# A minibinder for the molybdopterin synthase sulfur carrier subunit

This site on the molybdopterin synthase sulfur carrier subunit of Micromonas pusilla posed two chemical problems. Its strands displayed aromatic and aliphatic side chains, which need close-fitting nonpolar partners. Beside them ran a tail of proline, isoleucine, serine and glycine, whose exposed backbone needs hydrogen bonds wherever a binder displaces water.

Target sequence: MPRIKVLYFARAREVTGGLADETHDLPDDECHTDALRLALVAKHPGLESVLRTAVFAVNQEYSDGRVSLSERDEVAVIPPISGG

Starting binder, 94 residues: ESQIQRILKRSKPSQIAMRAIMYFYYEIYLALKAGEKNLKEFSKSLYKEILSLLKSEDDKRALEKNYLALDDPSKINFYYTDKEIKIIARVFFQ

A model of the two together, with the target as the first chain:
Amino acid sequence: MPRIKVLYFARAREVTGGLADETHDLPDDECHTDALRLALVAKHPGLESVLRTAVFAVNQEYSDGRVSLSERDEVAVIPPISGG
Amino acid sequence: ESQIQRILKRSKPSQIAMRAIMYFYYEIYLALKAGEKNLKEFSKSLYKEILSLLKSEDDKRALEKNYLALDDPSKINFYYTDKEIKIIARVFFQ
């Protein structure tokens, strides 16, 4: 099971109870950003609302859509700045 | 050529709105830290420039919503740490 390091920025850090980062294990055959989203909400239900608008950065590169992940990949959960 | 023009010209179409909005708020964050009191007036020129660079009406509407939110800056959420801001600049503005 690949281990993915997740960094929680701003509101994501708040709703996880102050975690700056956390490791998530994903199945070999479901190791991608969509599976990660489900795992994040399952462990931290408060992330559901945050993830609707947050950007994933995979290894400090902006990602969109489904991106494959590998052992020791780093995913930052970056909520955008918003006014409301 | 401005920095935002360079950023958006090399961006994937699917990322243009988010990069523009993040850049917009990044500049406002810097202005707020520098003591600017009227964020909407300060950012009007940048808002108009970014608006002129967007092609999608949905993207323009998203930017406009964020510009109008400056009417009440106390509702704007700038809870990033200094480390997080450095990563954001690398992710969105390269």

Nothing here was measured experimentally; all structures and binding effects were computational predictions.

In the starting model, the binder's helix 6 lay across the target's Phe9, Val55, Ala57, Tyr62 and Ile78. Helix 2 reached from the target's Tyr62 to its tail, Pro79 to Gly84, which helices 4 and 5 also approached. Each trial modified the current lead and was compared with it.

## Helices 2 and 6

The first trial combined Gln15Val with Arg19Glu, and the predicted effect was strongly negative. Both original side chains had rested against the target's Tyr62. Valine only grazed that ring, glutamate found no lasting partner, and the hydrogen bond from binder Ser14 to target Asp64 disappeared. Shorter side chains may have covered the ring poorly, although neither substitution was tested alone.

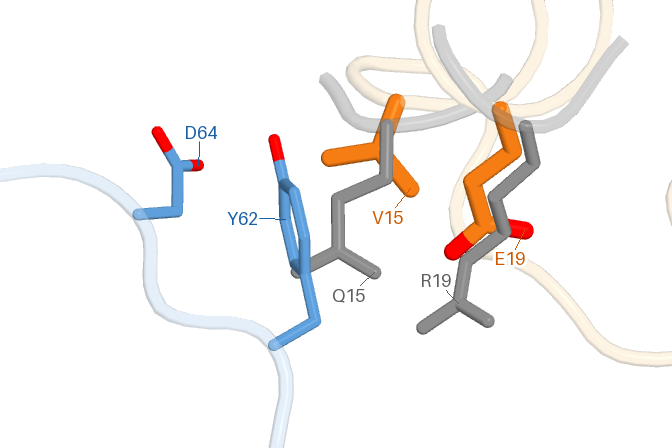
Gln15Val and Arg19Glu near target Tyr62 and Asp64, with old side chains gray, new ones orange and target residues blue. Dashes in these pictures mark polar contacts in a single prediction; some don't hold up in repeat predictions, and the text doesn't count them.

Ala89Pro, in trial 2, ranked much worse. The alanine had made no persistent contact with the target, yet the variant could not be placed with confidence. Proline lacks the amide hydrogen that a helix needs, so it probably distorted helix 6 among its contact residues.

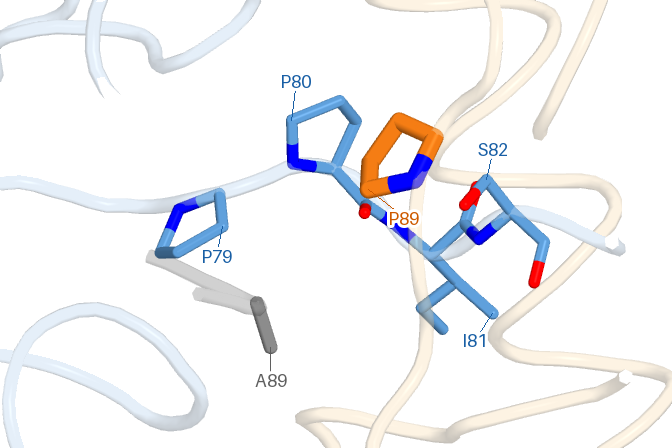
Ala89Pro overlaid on the earlier pose, with target Pro79 to Ser82.

With Ile21Val in trial 3, the modelled interface improved greatly. Isoleucine had brushed the target's Ile81 and valine brushed its Pro80, so the larger changes lay elsewhere. Binder Tyr25 and Asn66 gained hydrogen bonds to the backbone of target Ile81 and Ser82, respectively, and binder Lys65 settled against that serine. Some contacts from helices 4 and 5 were lost. Removing one methylene may have let the tail seat differently, and this variant became the current lead.

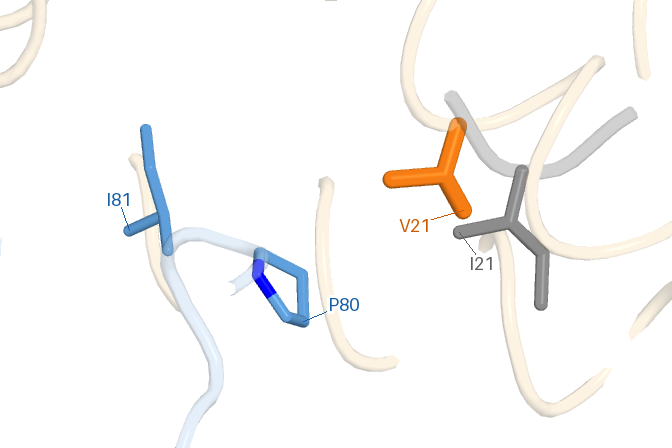
Ile21Val beside target Pro80 and Ile81.

## Helices 4, 5 and 6

Trial 4, Asp58Asn, was predicted to be highly deleterious. Neither residue at this helix 4 position engaged the target consistently, so the contacts did not explain the result. The charge may have mattered within the binder itself.

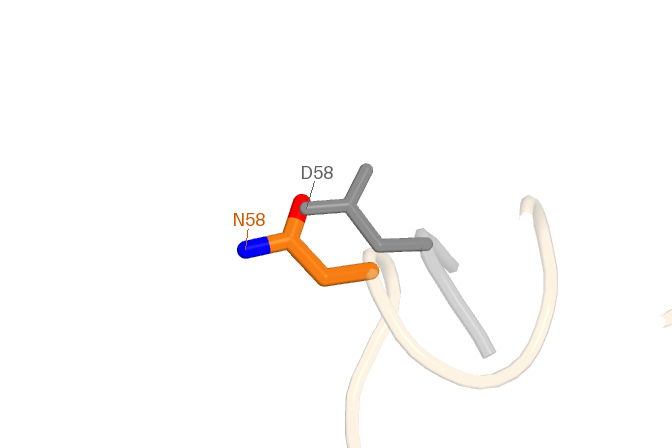
Asp58Asn, with no target residue close enough to draw.

Ile76Val and Glu84Lys came together in trial 5 and ranked far worse, leaving no reliable pose. Binder Ile76 had only skimmed target Ile81. Binder Glu84, however, had lain against the target's Phe9, hydrogen-bonded to its Ala10 backbone and formed a salt bridge with its Arg13. Placing lysine opposite arginine was the likelier cause, though the pairing left that unproven.

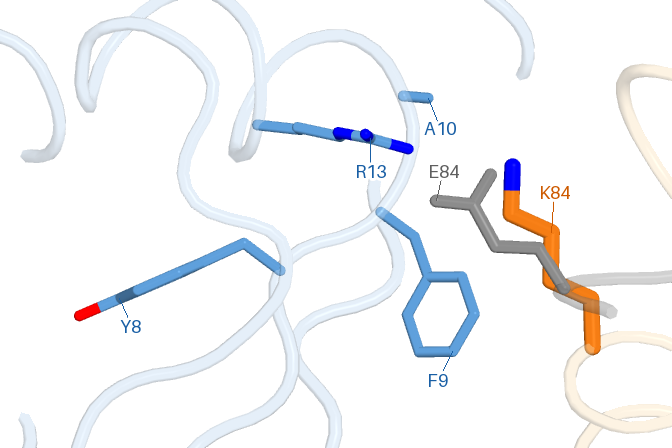
Glu84Lys with target Tyr8, Phe9, Ala10 and Arg13.

Trial 6 tried Ala89Pro on the lead carrying Val21, and the predicted effect was again severely negative. No dependable binding geometry emerged, consistent with this noncontacting position needing to stay helical.

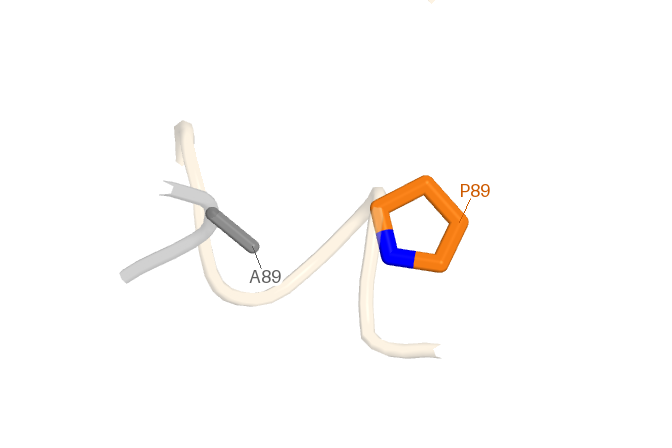
Ala89Pro overlaid on the earlier pose, with no target residue close enough to draw.

## Around the target's tail

The modelled interface deteriorated sharply in trial 7, with Met22Leu and Tyr80Phe. Binder Met22 had packed against target Pro80, whereas leucine hardly reached target Ile81. The phenylalanine kept the tyrosine's contacts with target Ala10 and Ile81 and added Phe9 and Ile78, but lost the hydrogen bond to the target's Pro79 backbone. Binder Tyr25 also lost its hydrogen bond to the tail. Broader nonpolar contact apparently did not compensate.

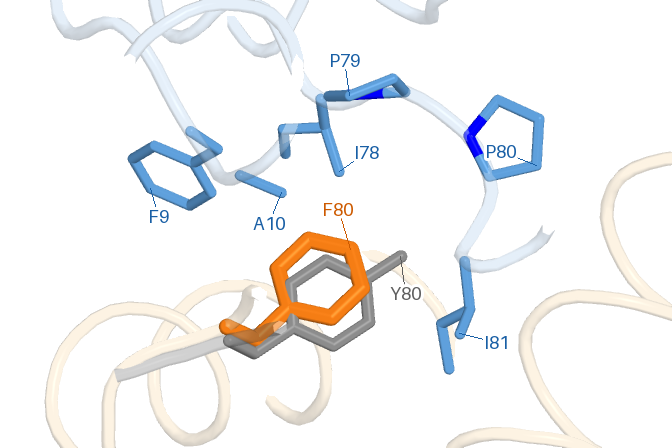
Tyr80Phe among target Phe9, Ala10 and Ile78 to Ile81.

Trial 8 paired Lys65Glu with Ala69Val and ranked much worse. Both original residues had touched the target's Ser82; neither replacement held any contact, and binder Asn66 lost its hydrogen bonds to that serine. Glutamate may have been repelled by the target's terminal carboxylate, or the branched valine may have fitted helix 4 poorly.

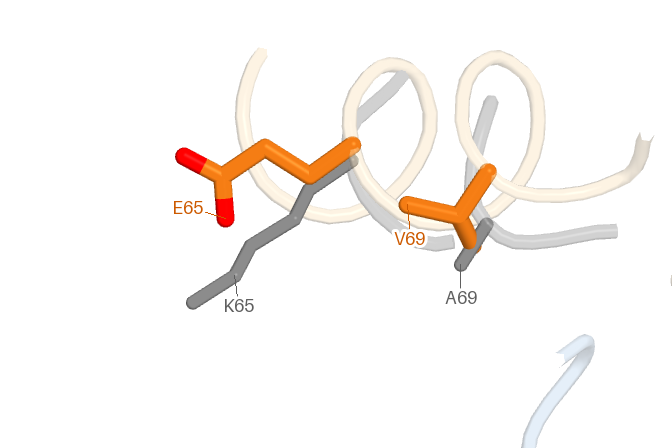
Lys65Glu and Ala69Val, with the old binder overlaid on the new pose and no target residue close enough to draw.

## The strand surface and adjoining tail

For Val91Met, trial 9, the predicted effect was strongly negative. Binder Val91 had nestled among the target's Ala57, Gln60 and Tyr62, while the methionine variant had no well-defined placement. That recess probably suited a compact side chain and could not accommodate a longer one.

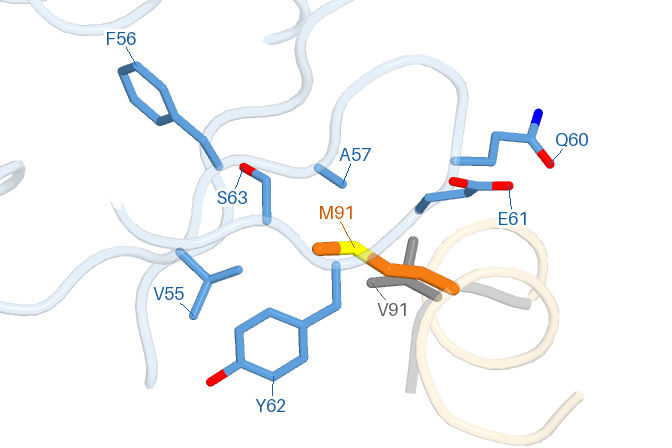
Val91Met overlaid on the earlier pose, with target Val55 to Ala57 and Gln60 to Ser63.

Lys65His with Ile88Trp, in trial 10, was predicted to be very deleterious. Histidine lost the lysine's contact with target Ser82. Binder Ile88 had spanned the target's Phe9 and Ile78, but tryptophan lay against its Ile81 instead. Binder Met18 and Met22 also left target Pro80, suggesting that the bulky indole had forced a rearrangement, although histidine may have contributed.

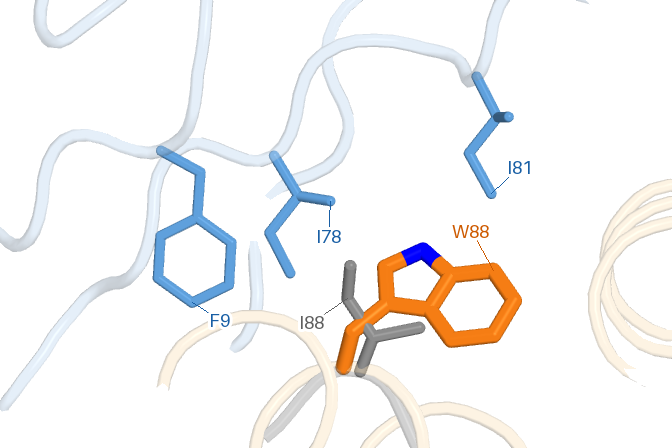
Ile88Trp with target Phe9, Ile78 and Ile81.

Trial 11 made the single substitution Tyr25Ser, which ranked far worse. Like tyrosine, serine contacted the target's Pro80 and Ile81 and hydrogen-bonded to the Ile81 backbone. Neighbouring contacts shifted, however: binder Met18 left target Pro80, and binder Lys65 and Asn66 lost interactions with target Ser82. The ring's bulk had perhaps positioned the tail for these other partners.

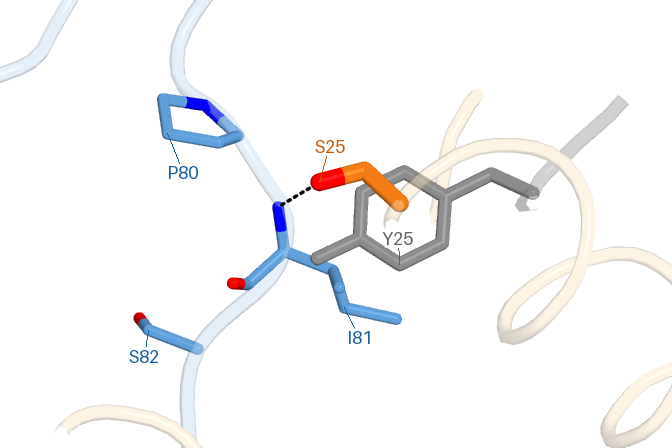
Tyr25Ser beside target Pro80, Ile81 and Ser82.

Under Met22Phe and Lys65Arg in trial 12, the modelled interface deteriorated substantially. Phenylalanine extended the methionine's contact with target Pro80 to Ile78 and Ile81, but arginine did not keep the lysine's hold on target Ser82. Binder Tyr25 and Asn66 lost hydrogen bonds to the tail backbone, possibly because the rigid ring displaced it.

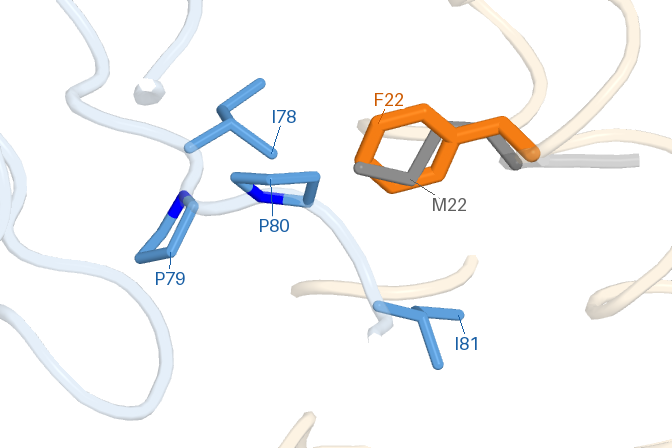
Met22Phe against target Ile78 to Ile81.

Gln15Glu and Phe92Trp made up trial 13, which ranked much worse. Glutamate stayed on the target's Tyr62 but lost the glutamine's hydrogen bond to target Asp64, as expected between two carboxylates, and binder Ser14 lost its bond there too. Tryptophan retained contact with target Val55 and Tyr62 but not Ile78. Either charge repulsion or poor fit could have been responsible.

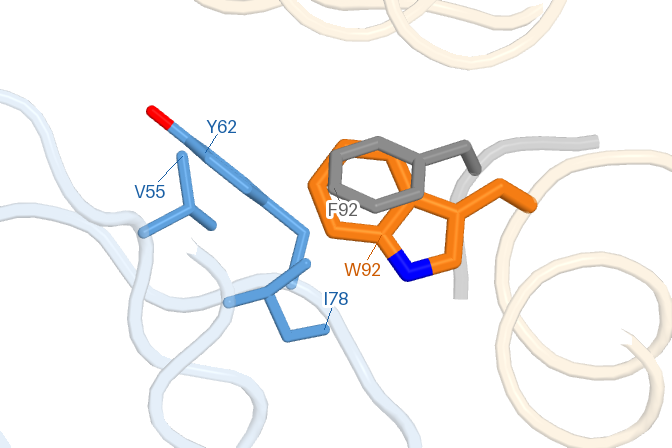
Phe92Trp with target Val55, Tyr62 and Ile78.

## The periphery and helix 4

Trial 14 introduced Phe78Lys and Ile85Met, and the pair was predicted to be beneficial. Neither binder position made sustained contact with the target, before or after. Elsewhere, binder Ala69 gained packing against target Ile81, binder Tyr80 a hydrogen bond to the Ile81 backbone, and the binder's Tyr79 backbone one to target Arg13, while some contact with target Ser82 was lost. The effect was presumably indirect and could not be assigned to either substitution. Both were carried into the current lead.

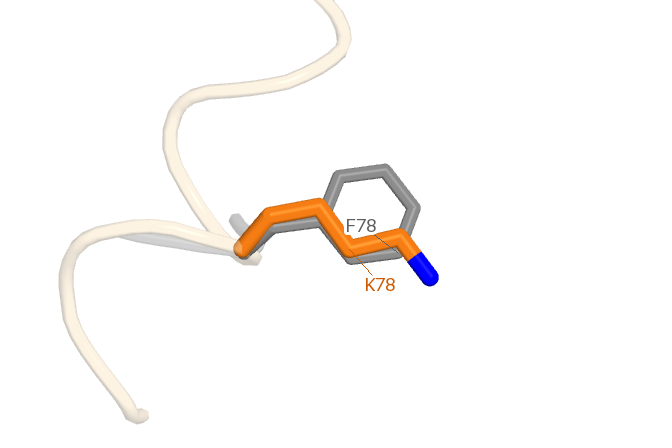
Phe78Lys, with no target residue close enough to draw.

Asn66Tyr with Lys75Glu, trial 15, ranked about level with that lead. Binder Asn66 had hydrogen-bonded to the backbone of target Ile81 and Ser82; tyrosine packed on target Pro80 instead. Binder position 75 remained clear of the target. New packing may have offset the lost bonds, and the lead stayed unchanged.

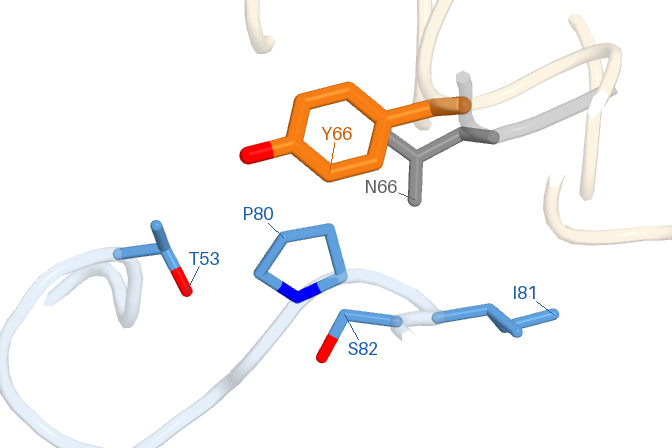
Asn66Tyr with target Thr53, Pro80, Ile81 and Ser82.

In trial 16, Asn66Glu and Tyr80Phe were together predicted to be neutral and were not retained. Glutamate preserved the hydrogen bonds to the tail backbone, added one to the target's Ser82 side chain and touched its Pro80. Phenylalanine still packed on target Ala10 and Ile81 but gave up the hydroxyl's bonds. That hydroxyl was thus dispensable here, perhaps through compensation, so its loss need not have explained trial 7.

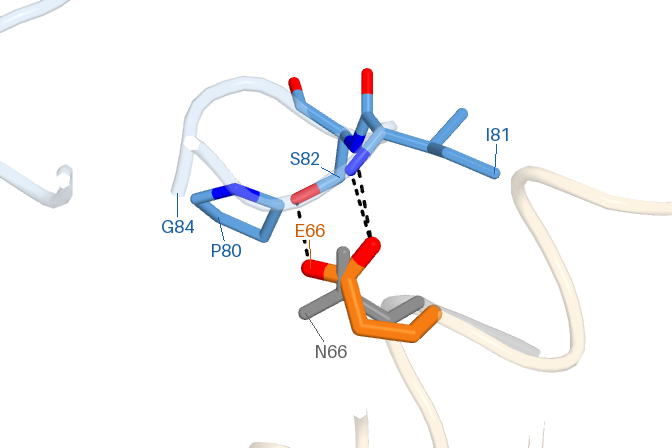
Asn66Glu with target Pro80, Ile81, Ser82 and Gly84.

Lys65Arg alone, in trial 17, left the modelled interface about as good as before and was not kept. Lysine had by then been resting against the target's Gly84. Arginine hydrogen-bonded to the backbone of target Gly83 and Gly84, while binder Tyr80 lost its bond to target Ile81. This tolerance cast suspicion on Met22Phe in trial 12, although the lead had changed in between.

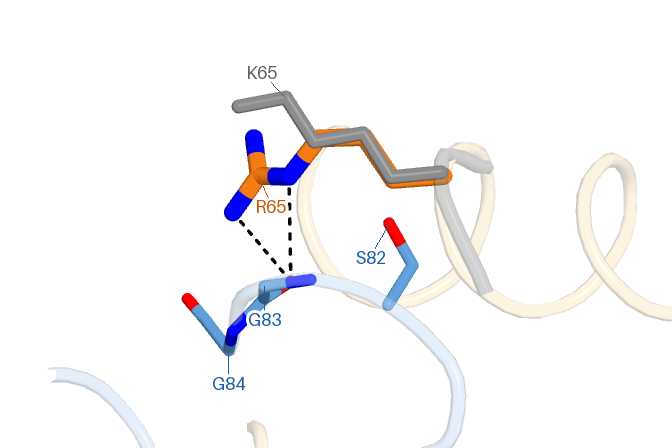
Lys65Arg near target Ser82, Gly83 and Gly84.

## What this target wants from a binder

The best design came from trial 14 and carried Ile21Val, Phe78Lys and Ile85Met. It ranked far better than the start, with a confidently predicted interface.

Final binder: ESQIQRILKRSKPSQIAMRAVMYFYYEIYLALKAGEKNLKEFSKSLYKEILSLLKSEDDKRALEKNYLALDDPSKINKYYTDKEMKIIARVFFQ

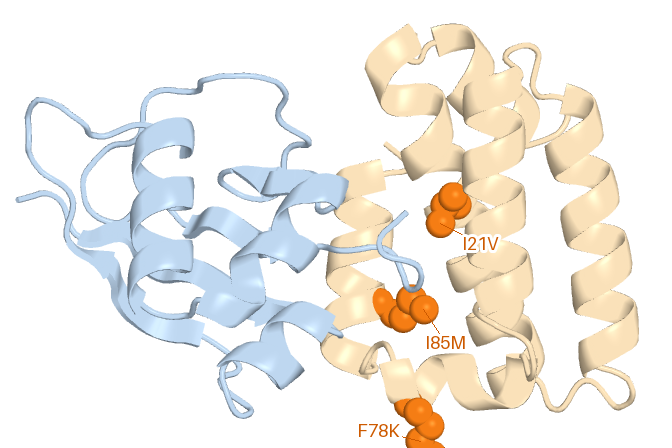
The final complex, with the target pale blue, the binder pale orange and side chains differing from the start as orange spheres.

The predictions favored an intact helix 6, with binder Ile87, Ile88, Val91 and Phe92 fitted to the target's nonpolar strands, Glu84 facing target Arg13, and Arg90 bonding to target Gln60. On helix 2, they favored neutral hydrogen-bond donors at binder positions 14 and 15 near target Asp64, and the long side chains of binder Met18 and Arg19 over target Tyr62.

Along the tail, the preferred models had a small valine at binder position 21, a flexible methionine at 22, a tyrosine at 25 and an aromatic ring at 80. Binder position 66 accepted varied chemistry, and 65 suited lysine or, in the later lead, arginine.

The predictions argued against proline in helix 6 and, less certainly where substitutions were paired, against enlarging the fitted hydrophobic residues or setting like charges opposite target Arg13 and Asp64. They also favored keeping binder Asp58, for reasons the contacts did not reveal. Every retained substitution lay at a position with little or no target contact, which suggested that the gains came from adjusting the support behind the interface.